The target is a DUF2867 domain-containing protein from Gallaecimonas xiamenensis.

Target sequence: MIVSHSLPEQALLRPYAQSGAYTDCYLMTLPGPVHLAHFVEAFYSSSVFKFERTLLGLALGKKASDQDAAALGRSQVSQFSAWQVEERTDTQLLLRFGDTRSWFMVETAADTSRLYFGSAVLPRKVDVEGKGVFSAGFHLLSGFHHRYSQALLRSALKRLPKVQNA

Starting binder: NLLRTLLIYYILYFLYMRLYSAYQEKVKNFKNHHHDDDDDEERKEIERARRILRRFYRLQVRVADVVVEEAAALRRRRRRRRRR

Co-folded model of the target and the binder:
């Protein structure tokens, strides 16, 4: 079950929320130990993400592969497709793609693990109180963003057993 | 169907906006550092990024046209049902 959740206090995405960027956060609780490397690999090699990966591969002239997703998860590269690693810890990954951020966090345990995914979108303007100003078009598309995030996470969870057993 | 086409449009729109913001940053950095020995290589990267943006924009326009046509077709079906 995928639920909307507040950003944990230690989240690498939290400074963006504090600076007025749009942010979201989703939590999944799974049985057994799940590590960051496998979660990231499953996400970026999932069937739903492969549609976006293919479009970017055609545009960039260079296709990202499942091996590239594995390398990203294992901290072997600082770039994956158009995403650059902004910051990484043992339990978190923060990626940068233009004005957007993608964030992953895991709390691994033997019985259950908590997996977090979130996004940030930086505003072009901030108001006098330091809050981001976003266009009406941005707000209209936020519902589709939620649906797409849910689809990405469901496909990542389907992919995860294969990644763990590889 | 209209919902599937709207989701595709969202994905393309979001990709375009991310590519555009990345392109704008490359152009800003080039203007600030155009004295460097690798100016030709950076110039080639900026031109490549510009071509990518044009390609995505044209694709986005084509999908937007499909959205408009699907919305119009749905509206025509509703009118025909009421008249029948």
């Amino acid at each position: 079950m995928i639920v909307s959740h507040s950003l944990p206090e230690q989240a690498l995405l939290r400074p963006y929320a504090q600076s007025g960027a749009y942010t979201d956060c989703y939590l999944m609780t799974l049985p057994g130990p799940v590590h960051l490397a496998h979660f990231v690999e499953a996400f970026y090699s999932s069937s739903v993400f492969k549609f976006e990966r293919t479009l970017l591969g055609l545009a960039l002239g260079k296709k990202a592969s499942d091996q590239d997703a594995a390398a990203l998860g294992r901290s072997q590269v600082s770039q994956f497709s158009a995403w650059q690693v902004e910051e990484r810890t043992d339990t978190q990954l923060l990626l940068r793609f233009g004005d957007t951020r993608s964030w992953f966090m895991v709390e691994t345990a033997a019985d259950t693990s908590r997996l977090y995914f979130g996004s940030a979108v930086l505003p072009r303007k901030v108001d006098v109180e330091g809050k981001g100003v976003f266009s009406a078009g941005f707000h209209l598309l936020s519902g589709f963003h939620h649906r797409y995030s849910q689809a990405l996470l469901r496909s990542a969870l389907k992919r995860l057993p294969k990644v763990q057993n590889a | 169907n209209l919902l599937r086409t709207l989701l595709i449009y969202y994905i393309l729109y979001f990709l375009y906006m991310r590519l555009y913001s990345a392109y704008q940053e490359k152009v800003k950095n080039f203007k600030n550092h155009h004295h460097d020995d690798d100016d030709d290589e950076e110039r080639k990267e900026i031109e490549r990024a510009r071509r990518i943006l044009r390609r995505f924009y044209r694709l986005q326009v084509r999908v937007a046209d499909v959205v408009v046509e699907e919305a119009a077709a749905l509206r025509r079906r509703r009118r025909r049902r009421r008249r029948r």

All structures here are predicted, and every verdict on binding is computed from them rather than measured.

## Y13R

Problem: Y13, on the binder's first helix, rests against target L141. What does the swap Y13R do?

Solution: The mutant ranks worse than the starting binder, which remains the working design. It has no reliably predicted pose, but a charged arginine is probably a poorer partner for leucine than an aromatic ring is.

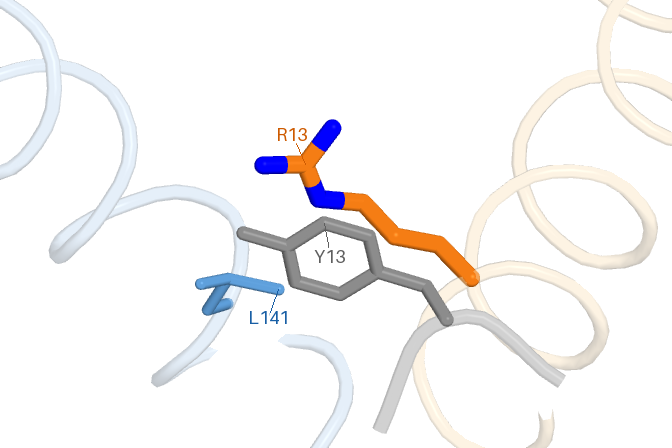
Y13R beside target L141, with the old side chain in gray, the new one in orange and target residues in blue. Throughout, dashed lines are the polar contacts of just the one model drawn; only those that persist from model to model count as bonds in the text.

## F56K

Problem: F56, on the binder's second helix, lies against target A59. How does F56K fare?

Solution: Predicted affinity decreases, so F56 stays. The binder's placement becomes uncertain. Alanine offers only a methyl group, so the lysine likely finds nothing there to offset its charge.

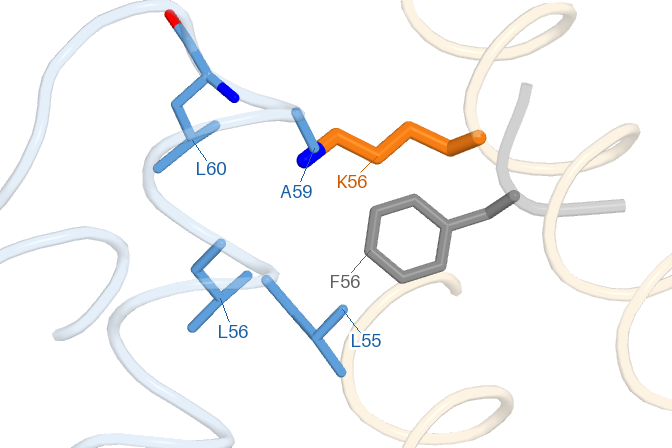
F56K laid onto the earlier design's pose, near target L55, L56, A59 and L60.

## Y10L and R18K

Problem: Binder Y10 contacts target L141, F144, H145 and Y148, and hydrogen-bonds to H145. Binder R18 forms a salt bridge with target E52 and leans on F97 and T100. What happens with Y10L and R18K together?

Solution: The pair comes out behind in the prediction, with no dependable pose, and is dropped. Leucine cannot make tyrosine's hydrogen bond, whereas lysine keeps the positive charge, but this mutant cannot separate their effects.

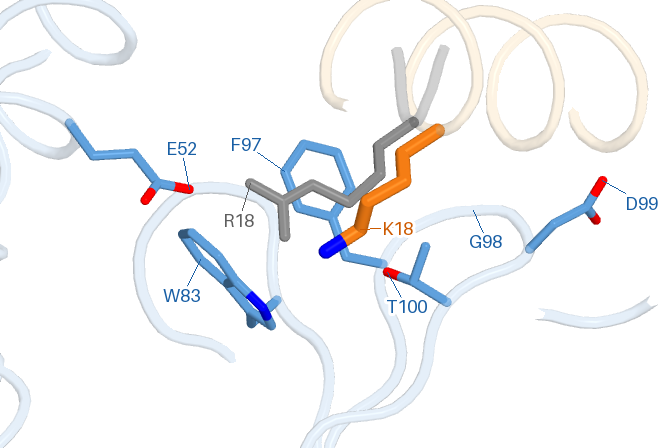
R18K laid onto the earlier design's pose, near target E52, W83, F97 and T100.

## L7S and L19W

Problem: Binder L7 grazes target F144 and Y148, while binder L19 sits against target L56 and F97. What follows from L7S with L19W?

Solution: This mutant ranks far worse, and both leucines stay. Its contacts cannot be read with confidence. Serine may remove useful nonpolar surface, tryptophan may be too bulky, or both.

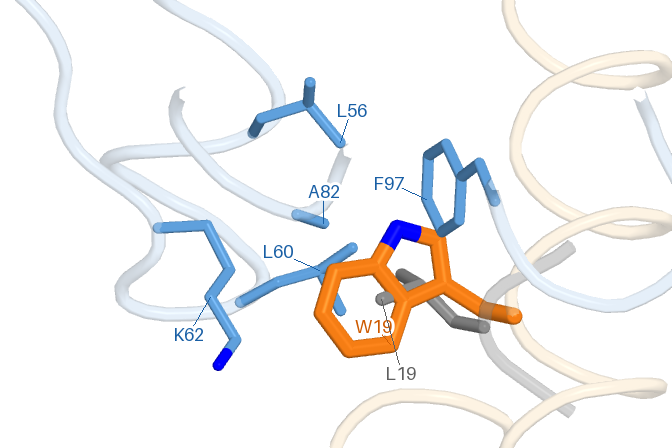
L19W among target L56, L60, K62, A82 and F97.

## I11G and E25D

Problem: Binder I11 touches target F51 and Y148, and binder E25 has no consistent partner on the target. How do I11G and E25D perform together?

Solution: The combination is predicted to be deleterious and is set aside, with no clear binding mode. Glycine removes a hydrophobic side chain and tends to destabilize helices, making it the likelier cause, although E25D cannot be excluded.

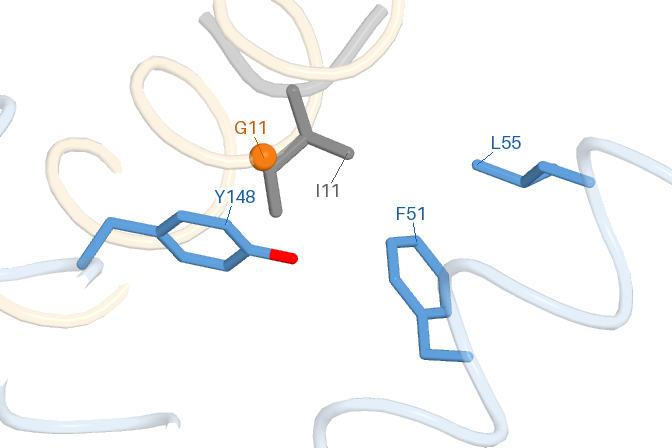
I11G beside target F51, L55 and Y148.

## Y10L

Problem: Binder Y10 lies among target L141, F144 and Y148 and hydrogen-bonds to H145. What does Y10L do alone?

Solution: Predicted affinity decreases, and the working design keeps Y10. The mutant's pose is unresolved, but leucine presumably replaces neither the broad ring nor its hydroxyl. This swap could therefore account for the earlier loss when paired with R18K.

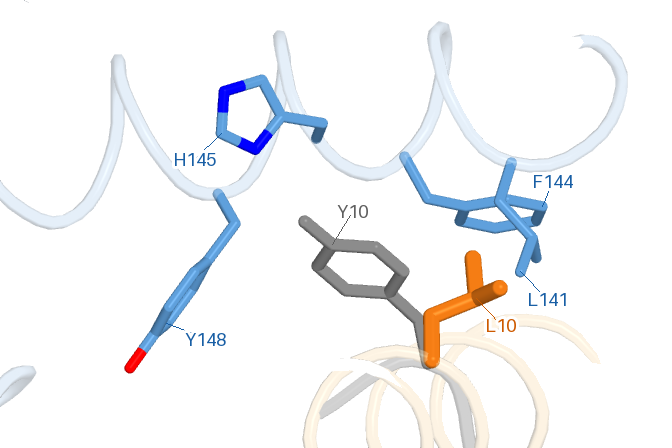
Y10L laid onto the earlier design's pose, among target L141, F144, H145 and Y148.

## R18E

Problem: Binder R18 pairs with target E52 and lies along F97 and T100. What comes of reversing its charge with R18E?

Solution: The mutant ranks worse and is not kept. No trustworthy pose emerges, though a glutamate here would be expected to turn attraction to target E52 into repulsion.

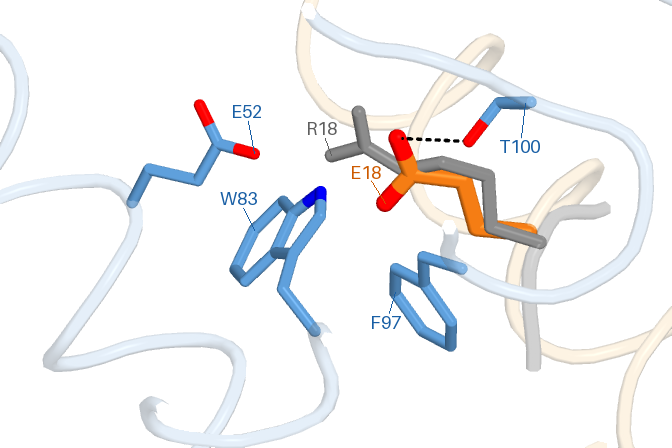
R18E near target E52, W83, F97 and T100.

## Y10N

Problem: Binder Y10 combines a hydrogen bond to target H145 with packing against L141, F144 and Y148. How does the polar swap Y10N fare?

Solution: It comes out behind in the prediction, without a settled pose, so Y10 stays. Asparagine can form hydrogen bonds but is probably too short and polar for this patch. Together with Y10L, this suggests that the site favors tyrosine's reach and aromatic surface.

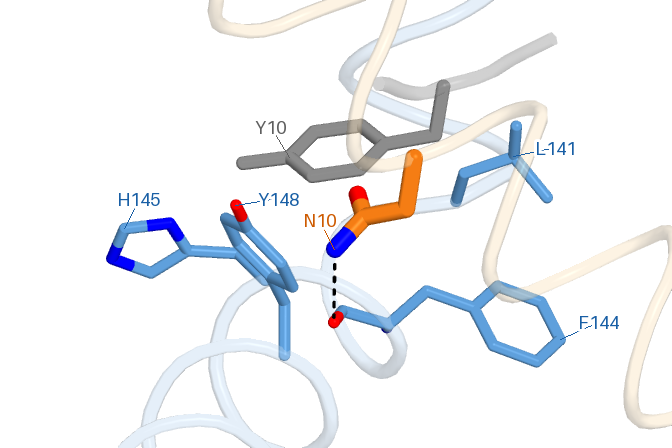
Y10N among target L141, F144, H145 and Y148.

## F56Y

Problem: The ring of binder F56 meets target A59. What is the effect of adding a hydroxyl through F56Y?

Solution: The swap is predicted to be deleterious, and F56 is retained. The new contacts are uncertain. Since lysine also loses here, this nonpolar stretch of target helix may disfavor polar groups, even on an otherwise unchanged ring.

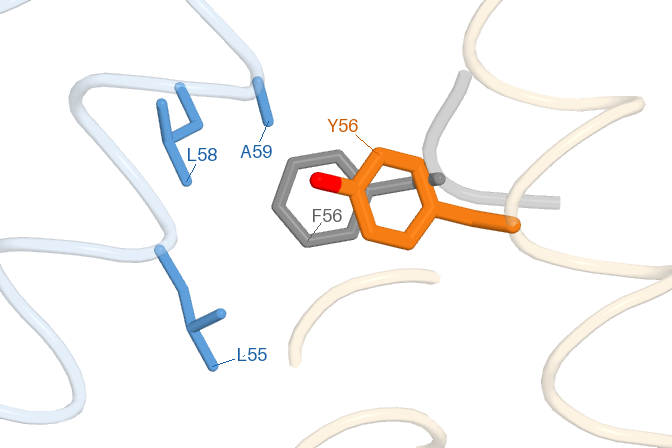
F56Y beside target L55, L58 and A59.

## L19K

Problem: Binder L19 nestles against target L56 and F97. Where does L19K rank?

Solution: It ranks far worse than the working design and is discarded. The prediction cannot place it firmly, but burying a charge between hydrophobic residues is likely costly. The large loss with the mutant containing L19W is also consistent with a preference for a medium-sized nonpolar residue.

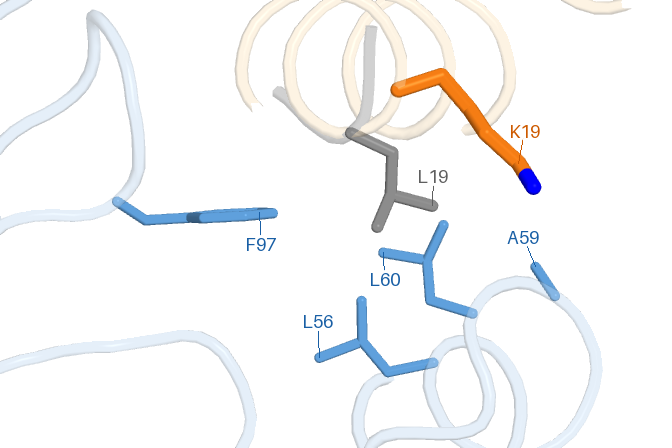
L19K among target L56, A59, L60 and F97.

## R18M

Problem: Binder R18 offers its charge to target E52 and packing surface to F97 and T100. What happens with the uncharged swap R18M?

Solution: Predicted affinity decreases, leaving the working design unchanged. The pose is doubtful. Methionine is long and flexible but cannot form a salt bridge, so this result and R18E both suggest that the positive charge matters.

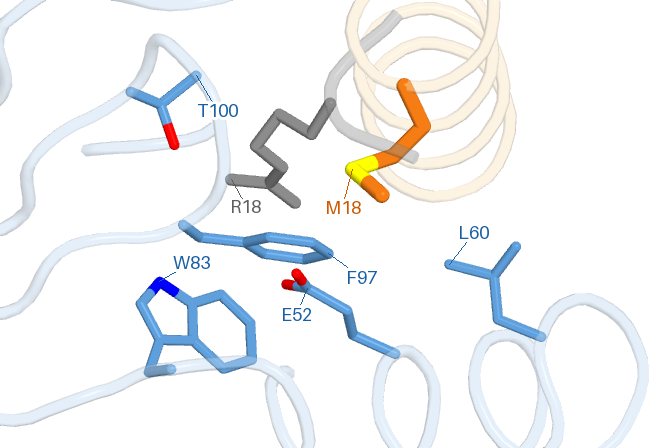
R18M near target E52, L60, W83, F97 and T100.

## I11Y

Problem: Binder I11 contacts two aromatic target residues, F51 and Y148. What does I11Y do?

Solution: The mutant comes out behind in the prediction, so I11 stays. With no reliable pose, crowding by the larger ring is only a plausible explanation. Alongside the mutant containing I11G, it hints that a hydrophobic side chain of intermediate size suits this spot.

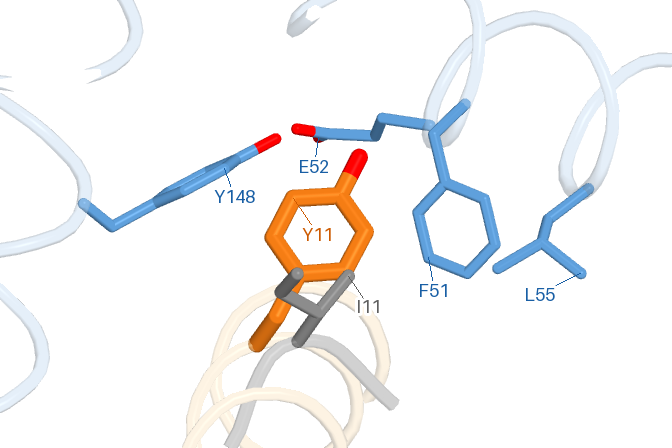
I11Y laid onto the earlier design's pose, near target F51, E52, L55 and Y148.

## F14Y and Y20E

Problem: Binder F14 rests on target T100 and V121, and binder Y20 only brushes target R124. How do F14Y and Y20E fare together?

Solution: The pair is predicted to be beneficial, and both swaps enter the working design. Binder Y14 keeps the old contacts and adds target H145, while binder E20 forms a salt bridge with R124 on a target loop. The added packing, the charge pairing or both may be responsible, since neither swap is tested alone.

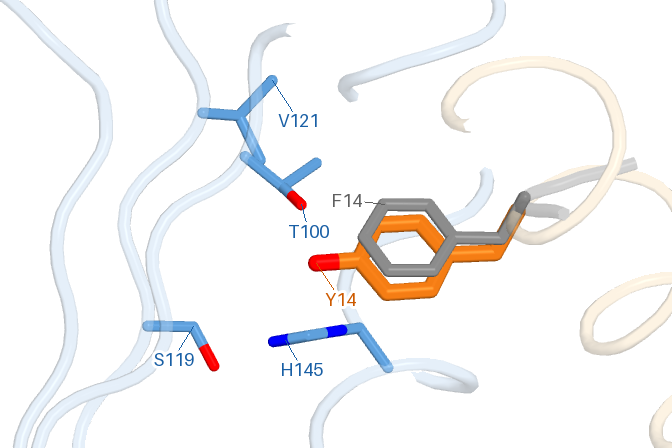
F14Y among target T100, S119, V121 and H145.

## L7K

Problem: In the working design, binder L7 now sits against target F144. What follows from L7K?

Solution: Predicted affinity decreases sharply, and L7 is kept. The mutant has no well-defined pose. A charge probably suits this aromatic surface poorly, and the earlier large loss involving L7S fits the same need for a nonpolar side chain.

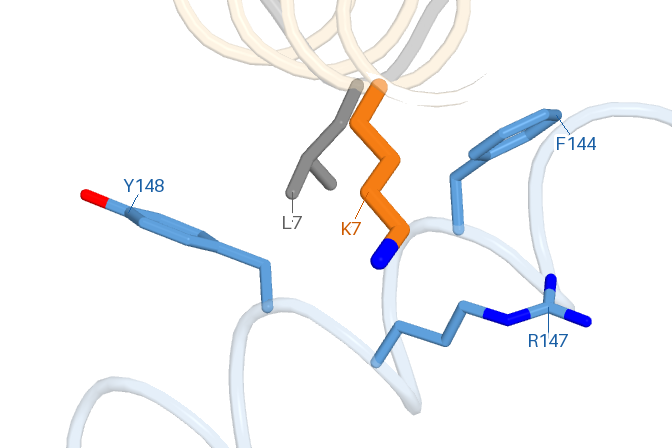
L7K laid onto the earlier design's pose, near target F144, R147 and Y148.

## R18K

Problem: Binder R18 still bridges to target E52 and touches F97 and T100. What does R18K do as a single swap?

Solution: The mutant ranks better and becomes the working design. K18 preserves the salt bridge and both packing partners, and also reaches target L56. Elsewhere, binder Y14 trades target T100 for Y148, binder L15 gains target F51, and binder L19 gains target A59. Binder I11 and Y13 lose target F51 and L141, respectively.

Lysine's smaller charged tip may let the helix settle differently while supplying the charge that glutamate and methionine lack. Its earlier pairing with Y10L may have hidden this benefit, though the binder has also changed since then.

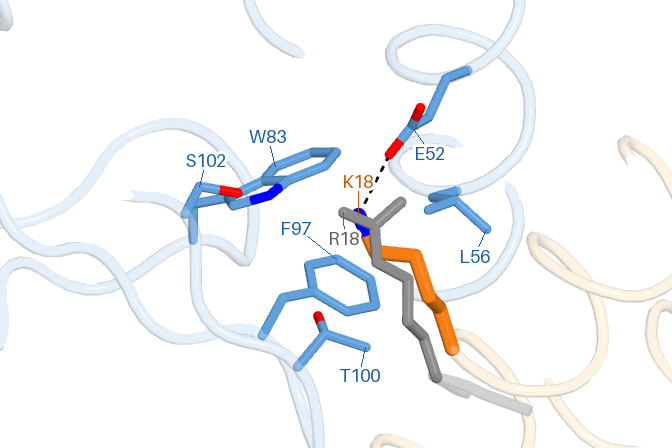
R18K near target E52, L56, W83, F97 and T100.

## I52F

Problem: I52, on the binder's second helix, touches target A59. How does I52F compare?

Solution: It comes out ahead in the prediction and joins the working design. Binder F52 contacts target L55 as well as A59, while binder K18 loses its contact with target L56. The larger ring likely covers more of this hydrophobic helix face without bringing in a polar group.

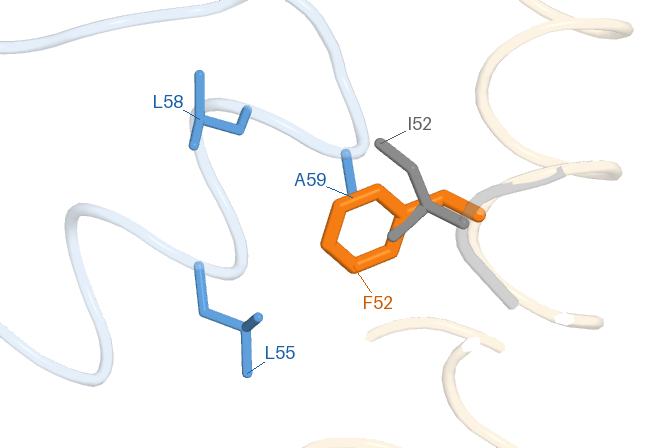
I52F beside target L55, L58 and A59.

## Q24R

Problem: Q24, on the binder's first helix, makes no lasting contact with the target. What is the effect of Q24R?

Solution: The swap is predicted to be neutral and is not adopted. Binder R24 forms a salt bridge with target D99 but also lies near the positive target R124, so attraction and repulsion may roughly cancel.

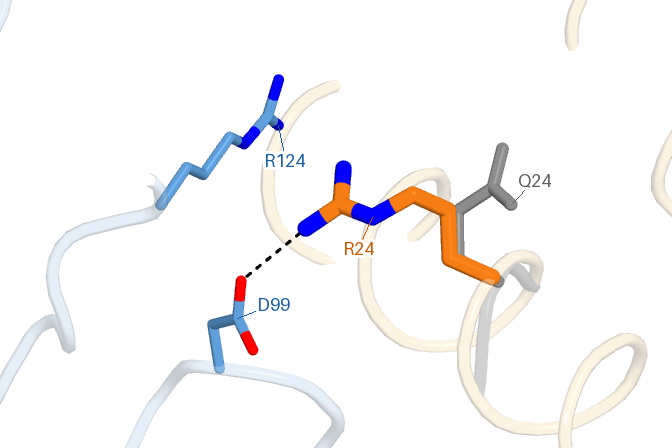
Q24R near target D99 and R124.

## E45Q

Problem: E45, on the binder's second helix, has no regular target partner. What comes of removing its charge with E45Q?

Solution: The mutant ranks about the same, so E45 stays. Binder Q45 skims target L60 and K62, and binder F52 picks up target L58. These contacts are apparently too minor to shift the prediction.

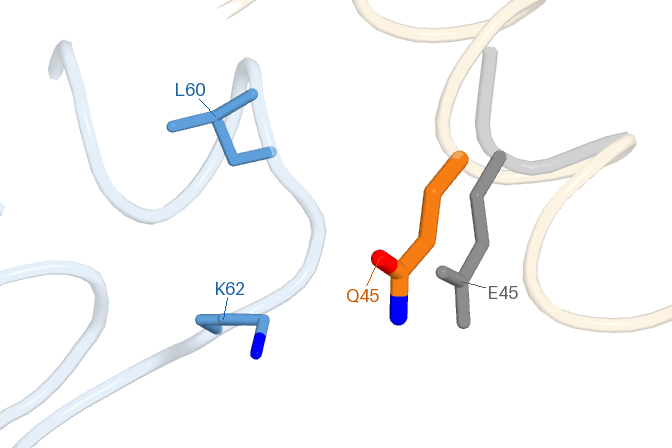
E45Q near target L60 and K62.

## The final design

The best design overall carries F14Y, R18K, Y20E and I52F, and it ranks far better than the starting binder, with a confidently predicted interface.

Final sequence: NLLRTLLIYYILYYLYMKLESAYQEKVKNFKNHHHDDDDDEERKEIERARRFLRRFYRLQVRVADVVVEEAAALRRRRRRRRRR

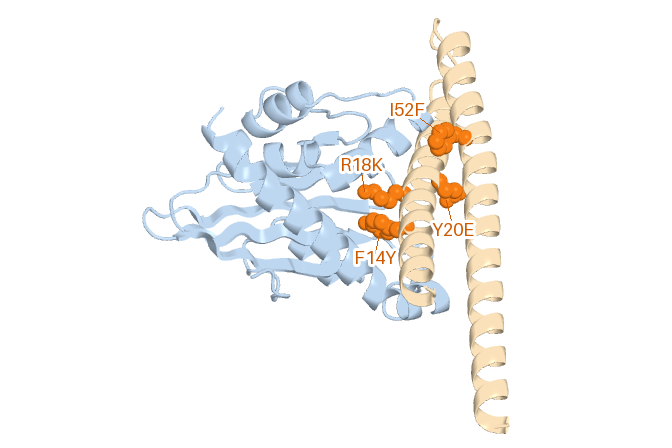
The whole final complex, with the target in pale blue, the binder in pale orange and the side chains that differ from the start as orange spheres.

## What this target wants

The predictions favor a largely hydrophobic face on the binder's first helix. Binder Y10 and Y14 meet the target helix bearing L141, F144, H145 and Y148, with Y10 hydrogen-bonding to H145. Medium-sized nonpolar side chains appear to suit binder positions 7, 11 and 19. On the binder's second helix, phenylalanines at 52 and 56 are favored against the target patch around L55 and A59.

Charge is favored where it has an opposite partner. Binder position 18 prefers a positive residue facing target E52, with lysine the best of those tried. Binder E20 pairs with target R124, although its predicted benefit is seen only together with F14Y. Binder L15, against target F51 and L55, and binder S21, hydrogen-bonded to the backbone of target D99, are among the interface residues left untested.

The predictions disfavor positive charge at binder positions 7, 13, 19 and 56, most strongly at 7 and 19. They also argue against shrinking Y10, placing tyrosine at 11 or 56, and removing or reversing the charge at 18. New contacts at the rim, from binder positions 24 and 45, bring no predicted gain.